# Sequence variants of a nanobody designed against a DNA repair methyltransferase

The target was methylated-DNA--[protein]-cysteine S-methyltransferase from Secundilactobacillus.

Target sequence: MTTYYQTQLPVNGQLTWLAGTATELVFVGTPGNIADTPVSFLPKITFVEGVPPILTETAAALTAYFNGQTKKLRCPVTFVTGTVLQRQVWQYLLTSVQYGTRLTYSQLAEKIGKPKAIRAVATAVAKNPLLFVLPCHRVVRKDGSVGEYRGGIALKQHLLNIEQQNS

Starting nanobody, numbered sequentially rather than by an antibody scheme: QVQLVESGGGLVQPGGSLRLSCAASGRTFSKLIINWVRQPPGKGLEWVSGIGTTSLVETYADSVEGRFTIIRDNDKKMVYLQMTSLKTEDTAVYYCAKGPFGLPASQYDYEGQGTQVTVSS

Computed backbone of the complex, before any changes:
């Protein structure tokens, strides 16, 4: 029986919902947005309140990321939602899209072997369950505009600026 | 309290490998986040990598990502830094230190003497 924990923890000074098992992350919410909750995003999962070390350590590592101290975070994740295509997109983002780089939605579609599925890829990017850990903020439109982001367009632009400044 | 002692440094050619060890004494080691930090000759401290209490969360500086692996063994009270594909720029004294992720490298508490890594042809 898998127990899913949820809690709010500060990430760069802003309360952020995080969720996972004792060993794997499943959700990272928008810092400062109390409505971006594991329950609302993953309604088929039952969460209990709890703070296994993976959650506190992830929140601290994300704070270090926002401060430019670390450019790479490795943490086990598991996808508890998403279509086959969405999970392919998220897996590619997790493993292959580095700090300070960008790619277009069409390039991402090509990289996962689905070049005709650009709109479905864009939906997968927008439905990212693990903000920052899956760096969907690094996926942009061909004209350089930032596109949709679950944390909001302003946050996406901020992350791109931070990564450019610290690269 | 916990004391950390570094070892395993040495002279190696570019492209070579080394494994550094951080040996801990004390009963609370398994509750501490451990970081590797290095000081290149004539330069300030640079954070290298950190590992969480259960080995699940690992963090790496961009300059070492893909080449270095941080490893933790709580039963033996050890943390290791497995270094591969070494470059001359990796030449430094390496320290391990307890502390949360995200501190500036100068703010960690360094108790050991460090271990020298020299990468030269």
């Amino acid at each position: 029986m898998t127990t899913y924990y949820q809690t709010q923890l500060p990430v760069n000074g802003q309360l952020t919902w995080l969720a996972g098992t004792a060993t794997e992350l499943v959700f990272v919410g928008t810092p400062g947005n109390i409505a971006d909750t594991p329950v609302s995003f993953l309604p088929k999962i039952t969460f209990v309140e709890g703070v296994p070390p993976i959650l506190t350590e992830t929140a601290a590592a994300l704070t270090a990321y926002f401060n430019g101290q670390t450019k790479k975070l490795r943490c086990p994740v598991t996808f508890v939602t998403g279509t086959v295509l969405q999970r392919q997109v998220w897996q590619y983002l997790l493993t292959s899209v580095q700090y300070g780089t960008r790619l277009t939605y069409s390039q991402l579609a090509e990289k996962i072997g689905k070049p005709k599925a650009i709109r479905a890829v864009a939906t997968a990017v927008a439905k990212n369950p693990l903000l920052f850990v899956l760096p969907c903020h690094r996926v942009v439109r061909k004209d350089g505009s930032v596109g949709e982001y679950r944390g909001g367009i302003a946050l996406k632009q901020h992350l791109l600026n931070i990564e450019q400044q610290n690269s | 309290q916990v004391q950390l002692v570094e070892s395993g440094g040495g002279l190696v050619q570019p492209g070579g490998s080394l494994r550094l060890s951080c040996a801990a004494s004390g009963r609370t080691f398994s509750k501490l986040i451990i970081n590797w930090v290095r000081q290149p000759p004539g330069k300030g401290l640079e954070w290298v990598s950190g590992i969480g209490t259960t080995s699940l969360v690992e963090t790496y500086a961009d300059s070492v990502e893909g080449r270095f692996t941080i490893i933790r063994d709580n039963d033996k009270k050890m943390v290791y830094l497995q270094m591969t594909s070494l470059k001359t720029e990796d030449t430094a004294v390496y320290y391990c230190a307890k502390g949360p992720f995200g501190l500036p490298a100068s703010q960690y508490d360094y108790e050991g003497q460090g271990t020298q890594v020299t990468v030269s042809s």

All structures and outcomes described here were computational predictions, not experimental measurements.

## 1. Val57Ile

The edit enlarged Val57 in the binder's CDR2, which lay against target Glu57 and Cys75. The predicted grip on the target loosened, and the starting design remained the parent. No reliable complex was obtained, so the new contacts were unknown. The extra methyl group may have been hard to accommodate in this parent.

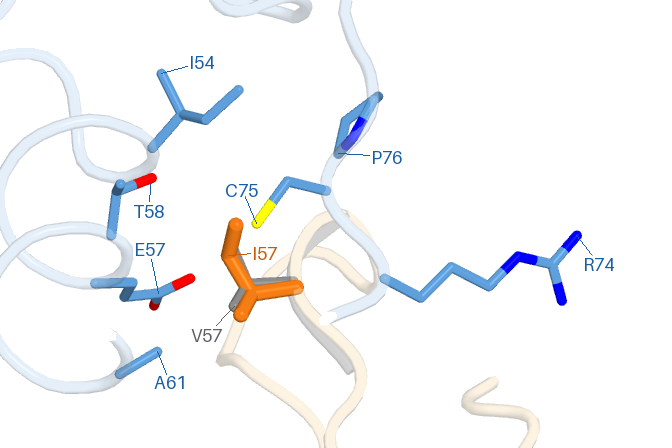
Binder edit Val57Ile, with the old side chain in gray, the new one in orange and target residues, including Ile54, Glu57 and Cys75, in blue. These views use one predicted model apiece and draw its polar contacts as dashes; only those that persist from model to model count as bonds in the text.

## 2. Ile33Leu

Binder Ile33, at the end of CDR1, only grazed target Glu57. Replacing it with leucine resulted in a predicted loss of binding, and the edit was dropped. The variant could not be placed on the target with confidence. Moving the branch point without lengthening the side chain presumably offered no better fit.

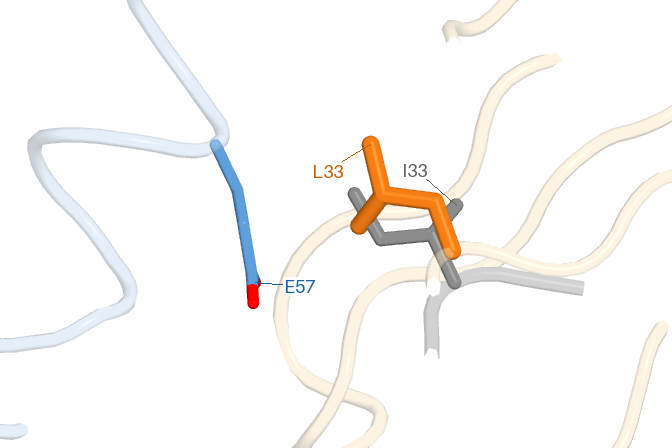
Binder edit Ile33Leu beside target Glu57.

## 3. Glu58Asp

This edit shortened binder Glu58, whose backbone was hydrogen-bonded to that of target Arg74. The calculations suggested that Glu58Asp weakened binding, and the parent was retained. The bound arrangement was uncertain. Aspartate keeps the charge but favors extended strands less, which may have unsettled this edge of CDR2.

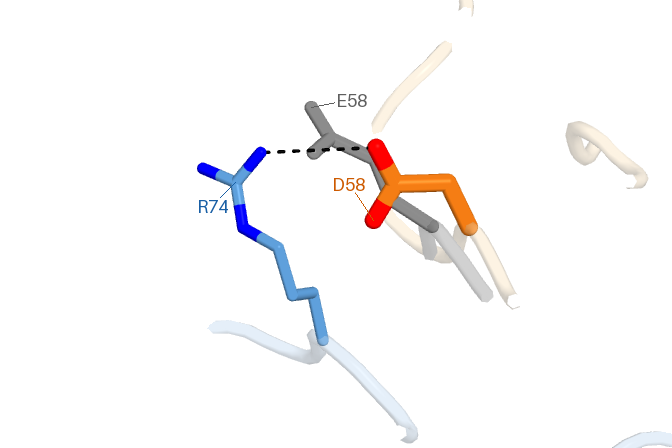
Binder edit Glu58Asp beside target Arg74.

## 4. Val57Trp

Tryptophan replaced binder Val57, which rested on target Glu57 and Cys75. The binder with Val57Trp was a weaker predicted hit than the parent and was set aside. No dependable binding mode emerged, possibly because the indole ring was too bulky for the space between the target's helix and adjoining loop.

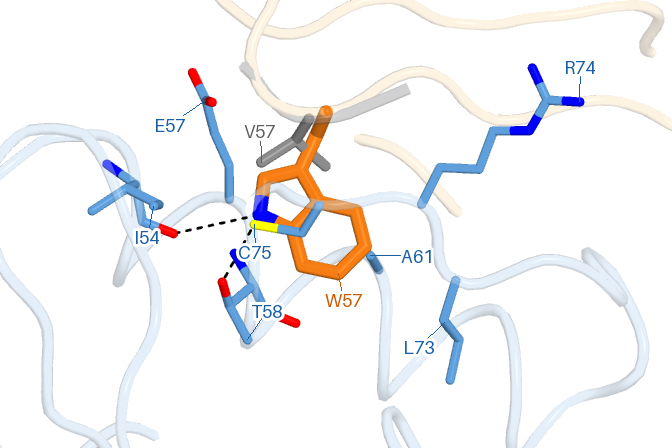
Binder edit Val57Trp with target Ile54, Glu57, Ala61 and Cys75.

## 5. Val57Ile and Gly102Leu

This variant altered both binder Val57, which touched target Glu57 and Cys75, and Gly102 in CDR3, which brushed target Ala64 and Gln69. The pair hurt predicted binding, and neither edit was kept. The complex was too uncertain to interpret. Because Val57Ile alone had already been unfavorable, no separate cost could be assigned to Gly102Leu.

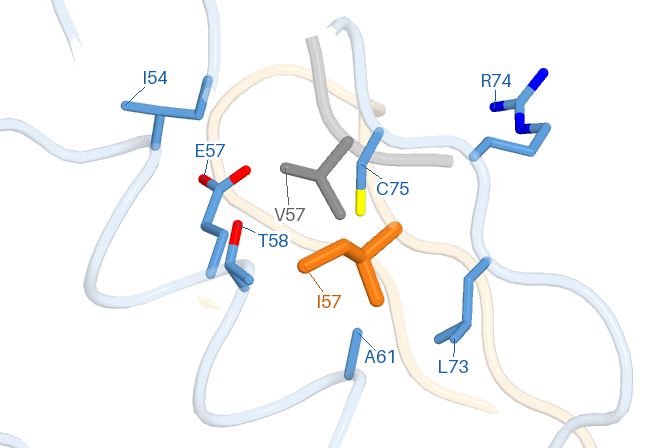
Binder edit Val57Ile with target Glu57, Leu73, Arg74 and Cys75.

## 6. Ile33Met

Methionine replaced binder Ile33, which had made only marginal contact with target Glu57. The modelled grip tightened greatly, and this variant became the parent.

Met33 settled against target Glu57, probably because its longer, unbranched side chain could reach and follow the glutamate's methylene groups. The gain came despite two losses elsewhere: the contact of binder Leu56 with target Ile54, and the backbone hydrogen bond between binder Glu58 and target Arg74.

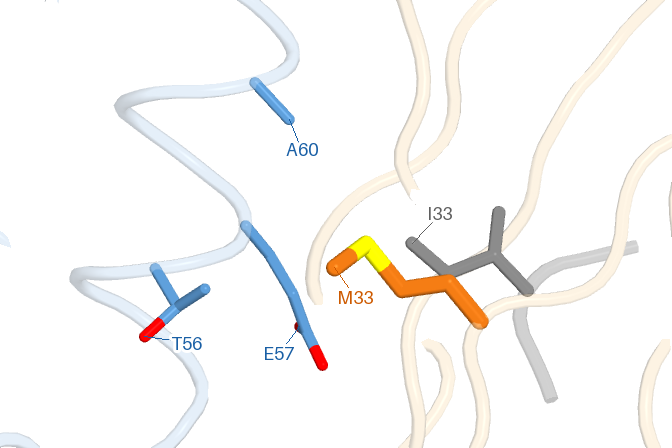
Binder edit Ile33Met with target Thr56, Glu57 and Ala60.

## 7. Pro104Ser

Pro104 in the binder's CDR3 had no persistent contact with the target. Taking on serine there brought a loss of computed binding, so proline stayed. Ser104 had no lasting partner either, and contacts did not explain the result. Proline's rigid ring may have helped to position the preceding loop residues.

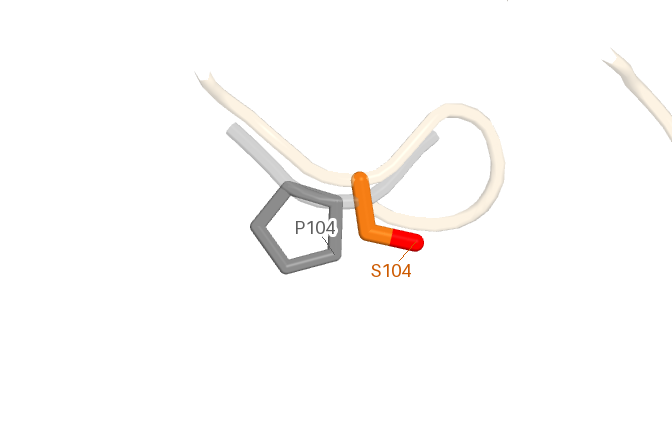
Binder edit Pro104Ser, with no target residue near enough to be drawn.

## 8. Thr59Trp

Binder Thr59, on the strand leaving CDR2, sat against Ala61 of the target helix. Thr59Trp was predicted to weaken binding severely and was not carried forward. The variant had no well-defined position on the target. A residue touching alanine is already close to the helix backbone, which probably left little room for tryptophan.

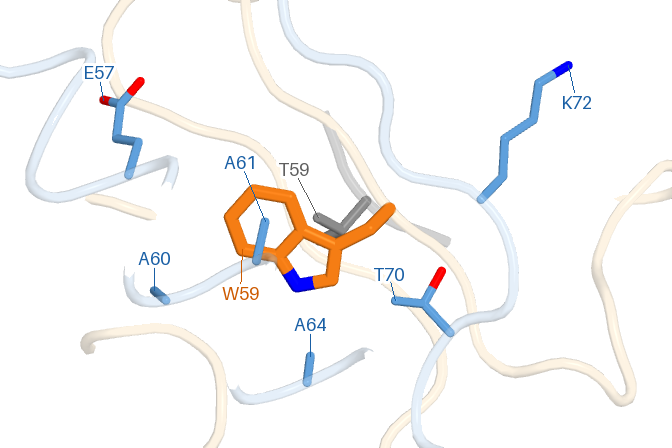
Binder edit Thr59Trp with target Ala60, Ala61, Ala64 and Thr70.

## 9. Gly102Gln

This edit gave a side chain to binder Gly102, which lightly touched target Ala64, Asn67 and Gln69. The variant was a far weaker predicted hit than the parent and was discarded.

Gln102 lay against target Ala60 and Thr63. Binder Glu58 regained its backbone hydrogen bond with target Arg74, and binder Phe101 gained one to target Gln69. These additions did not account for the loss. Glycine may have allowed a loop shape or close approach that larger residues could not.

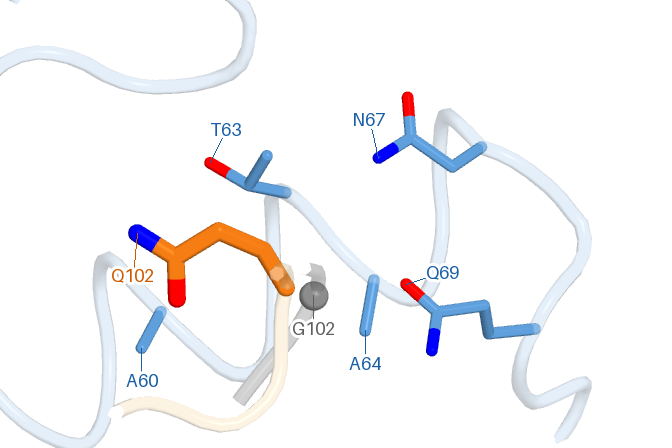
Binder edit Gly102Gln with target Ala60, Thr63, Ala64, Asn67 and Gln69.

## 10. Thr53Ser

Next came Thr53 in the binder's CDR2, which held target Glu57 through backbone and side-chain hydrogen bonds. Changing it to serine helped predicted binding, and the edit joined Met33 in the parent. Ser53 kept both bonds, so the contacts offered no direct explanation. Losing the methyl group may have eased crowding while preserving the hydroxyl that suits a carboxylate partner.

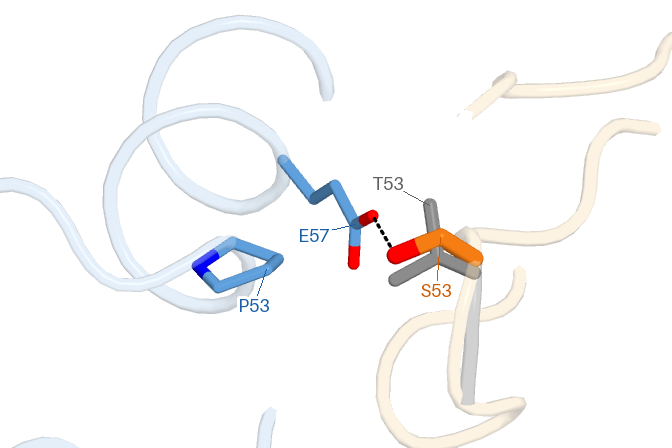
Binder edit Thr53Ser with target Pro53 and Glu57.

## 11. Thr59Ala and Phe101Ala

Two binder residues were trimmed to alanine: Thr59, which touched target Ala61, and Phe101 in CDR3, which covered target Glu57, Ala60 and Ala61. The computed grip loosened sharply, and the parent was unchanged. No credible complex was found. The edits probably removed much of the nonpolar surface covering the helix, although their individual effects could not be separated.

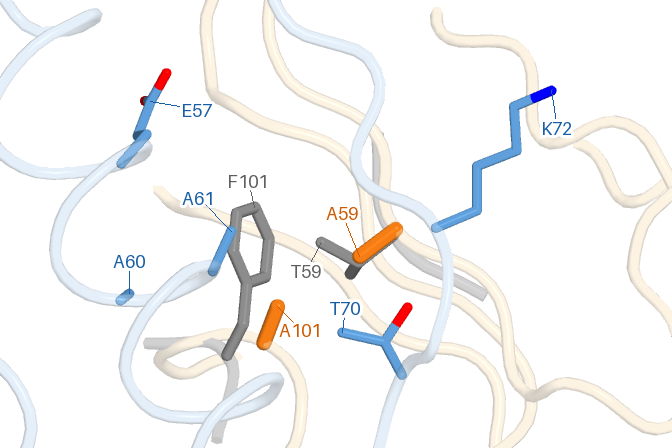
Binder edits Thr59Ala and Phe101Ala with target Glu57, Ala60 and Ala61.

## 12. Leu56Lys

Leu56 in the binder's CDR2 leaned on the target loop residues Thr23 and Pro76. Introducing lysine resulted in a large predicted loss of binding, and leucine was retained. Lys56 still touched target Pro76 but no longer Thr23. A flexible, charged side chain was probably a poor substitute on this largely nonpolar patch.

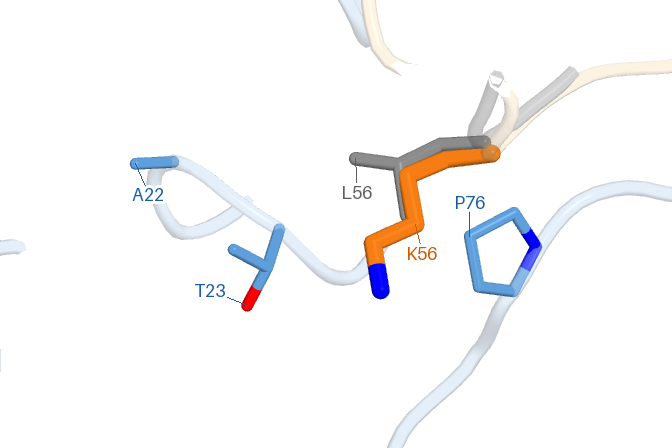
Binder edit Leu56Lys with target Ala22, Thr23 and Pro76.

## 13. Val57Ile and Glu58Ile

Isoleucine replaced both binder Val57, which in this parent rested on target Glu57, and binder Glu58, which only skimmed target Arg74. The calculations indicated that the pair strengthened binding, and both edits were carried forward.

Ile57 reached target Ile54 and Cys75 as well as Glu57, while Ile58 remained in marginal contact with Arg74. Binder Gly102 also gained a backbone hydrogen bond to target Gln69. This variant alone could not show which edit mattered, and Val57Ile had been unfavorable in the starting design.

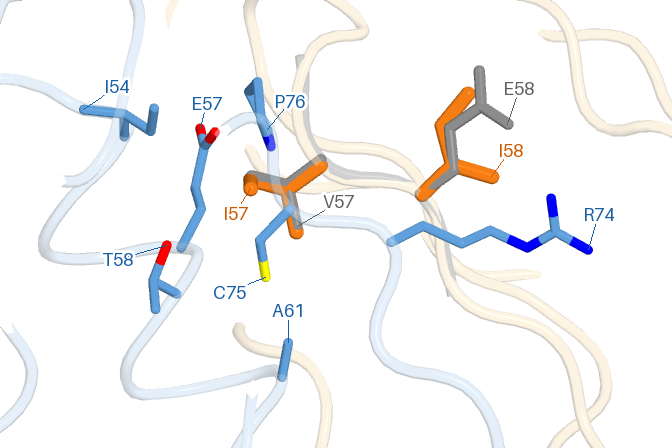
Binder edits Val57Ile and Glu58Ile with target Ile54, Glu57, Arg74 and Cys75.

## 14. Ile57Val

Binder Ile57, in contact with target Ile54, Glu57 and Cys75, was returned to valine while Ile58 stayed. The variant was predicted to be a hit comparable to the parent, which kept its place.

Val57 touched only target Glu57, and binder Gly102 lost its bond to target Gln69. In exchange, binder Trp47 met target Thr70, and binder Ile58 formed a backbone hydrogen bond with target Arg74. The near tie pointed to Glu58Ile as the main source of the preceding gain. Isoleucine may have steadied the binder's extended strand, an interpretation that also fitted the poorer result with aspartate.

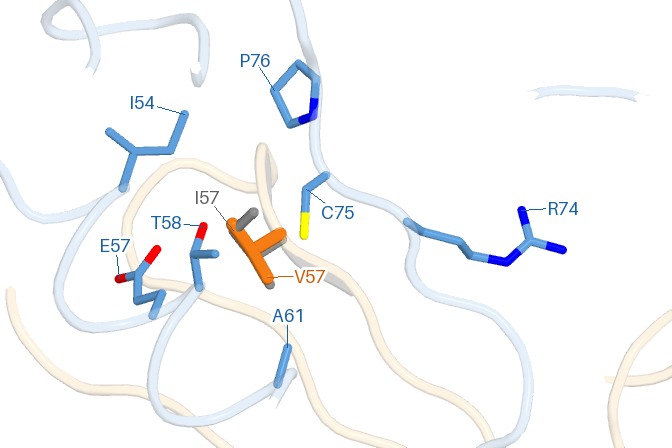
Binder edit Ile57Val with target Ile54, Glu57, Arg74 and Cys75.

## 15. Phe101Tyr

This edit added a hydroxyl to binder Phe101, whose ring lay across target Glu57, Ala60 and Ala61. It hurt modelled binding and was not adopted. Tyr101 touched the same residues, leaving the difference unexplained by contacts. The hydroxyl may have been partly shielded from water without gaining a hydrogen bond to the target.

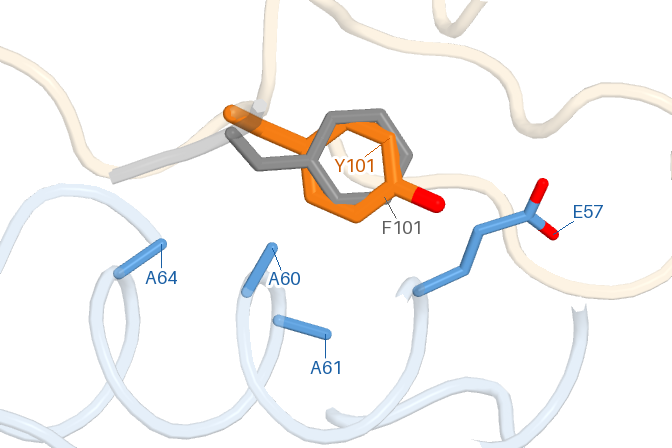
Binder edit Phe101Tyr with target Glu57, Ala60, Ala61 and Ala64.

## 16. Met33Tyr

Tyrosine replaced binder Met33, which in this parent contacted target Glu57 and Ala60. The predicted grip loosened greatly, and methionine was kept.

Tyr33 stayed against target Glu57 and formed a hydrogen bond to Thr56, but lost Ala60. Binder Gly102 also lost its backbone bond to target Gln69. The rigid ring probably could not adapt to the helix as methionine had, and may have disturbed CDR3.

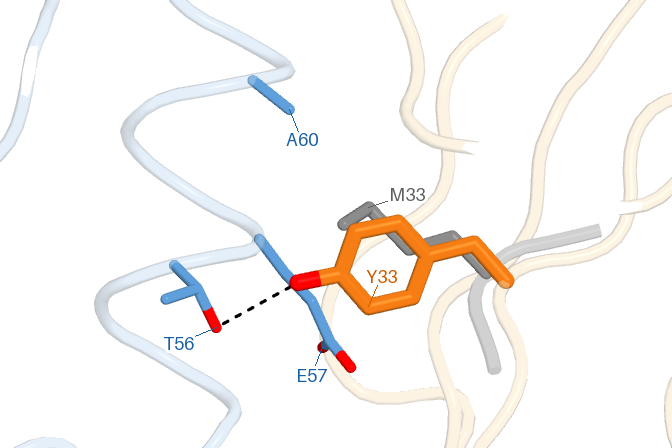
Binder edit Met33Tyr with target Thr56, Glu57 and Ala60.

## Best design and preferences of the target

The best design was variant 13, carrying Ile33Met, Thr53Ser, Val57Ile and Glu58Ile. It was predicted to bind far better than the starting nanobody, and its interface was modelled with confidence.

Final sequence: QVQLVESGGGLVQPGGSLRLSCAASGRTFSKLMINWVRQPPGKGLEWVSGIGSTSLIITYADSVEGRFTIIRDNDKKMVYLQMTSLKTEDTAVYYCAKGPFGLPASQYDYEGQGTQVTVSS

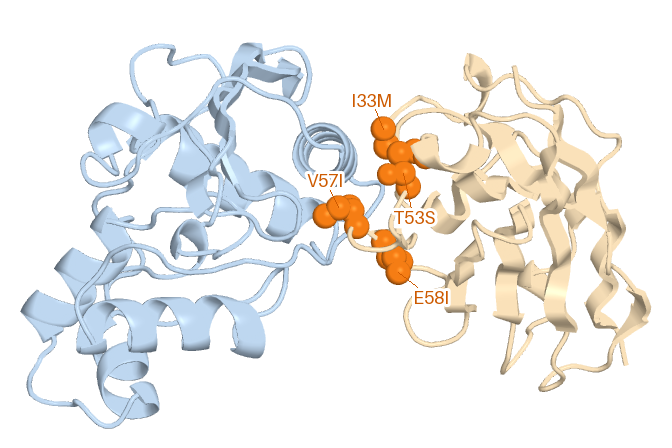
The final complex, with the target in pale blue, the binder in pale orange and side chains that differ from the start as orange spheres.

The predictions favored a close, mostly nonpolar fit over the target helix bearing Glu57, Ala60 and Ala61. On the binder, this meant flexible methionine at 33, phenylalanine at 101, compact threonine at 59 and a small hydroxyl side chain at 53 to hydrogen-bond with target Glu57. They also favored leucine at binder position 56, against target Thr23 and Pro76, and isoleucine over an acidic residue at 58. With Ile58 present, valine and isoleucine served about equally at 57.

The target loop following the helix was held largely by polar interactions. Binder Tyr60 made a backbone hydrogen bond to target Thr70, binder Gly102 to target Asn67 and Gln69, and binder Leu103 to target Gln69, which binder Trp47 also touched. Binder Asp62 and Glu65 formed salt bridges with target Lys71 and Arg74, respectively. Of these binder positions only 102 was varied, and the predictions preferred glycine there, along with the nearby Pro104.

The predictions disfavored bulky aromatics at binder positions 33, 57 and 59, branched aliphatics at 33, lysine at 56, a ring hydroxyl at 101 and trimming 59 and 101 together. Added contacts alone did not ensure better predicted binding, which appeared to depend more on side chains that fitted the helix without crowding it.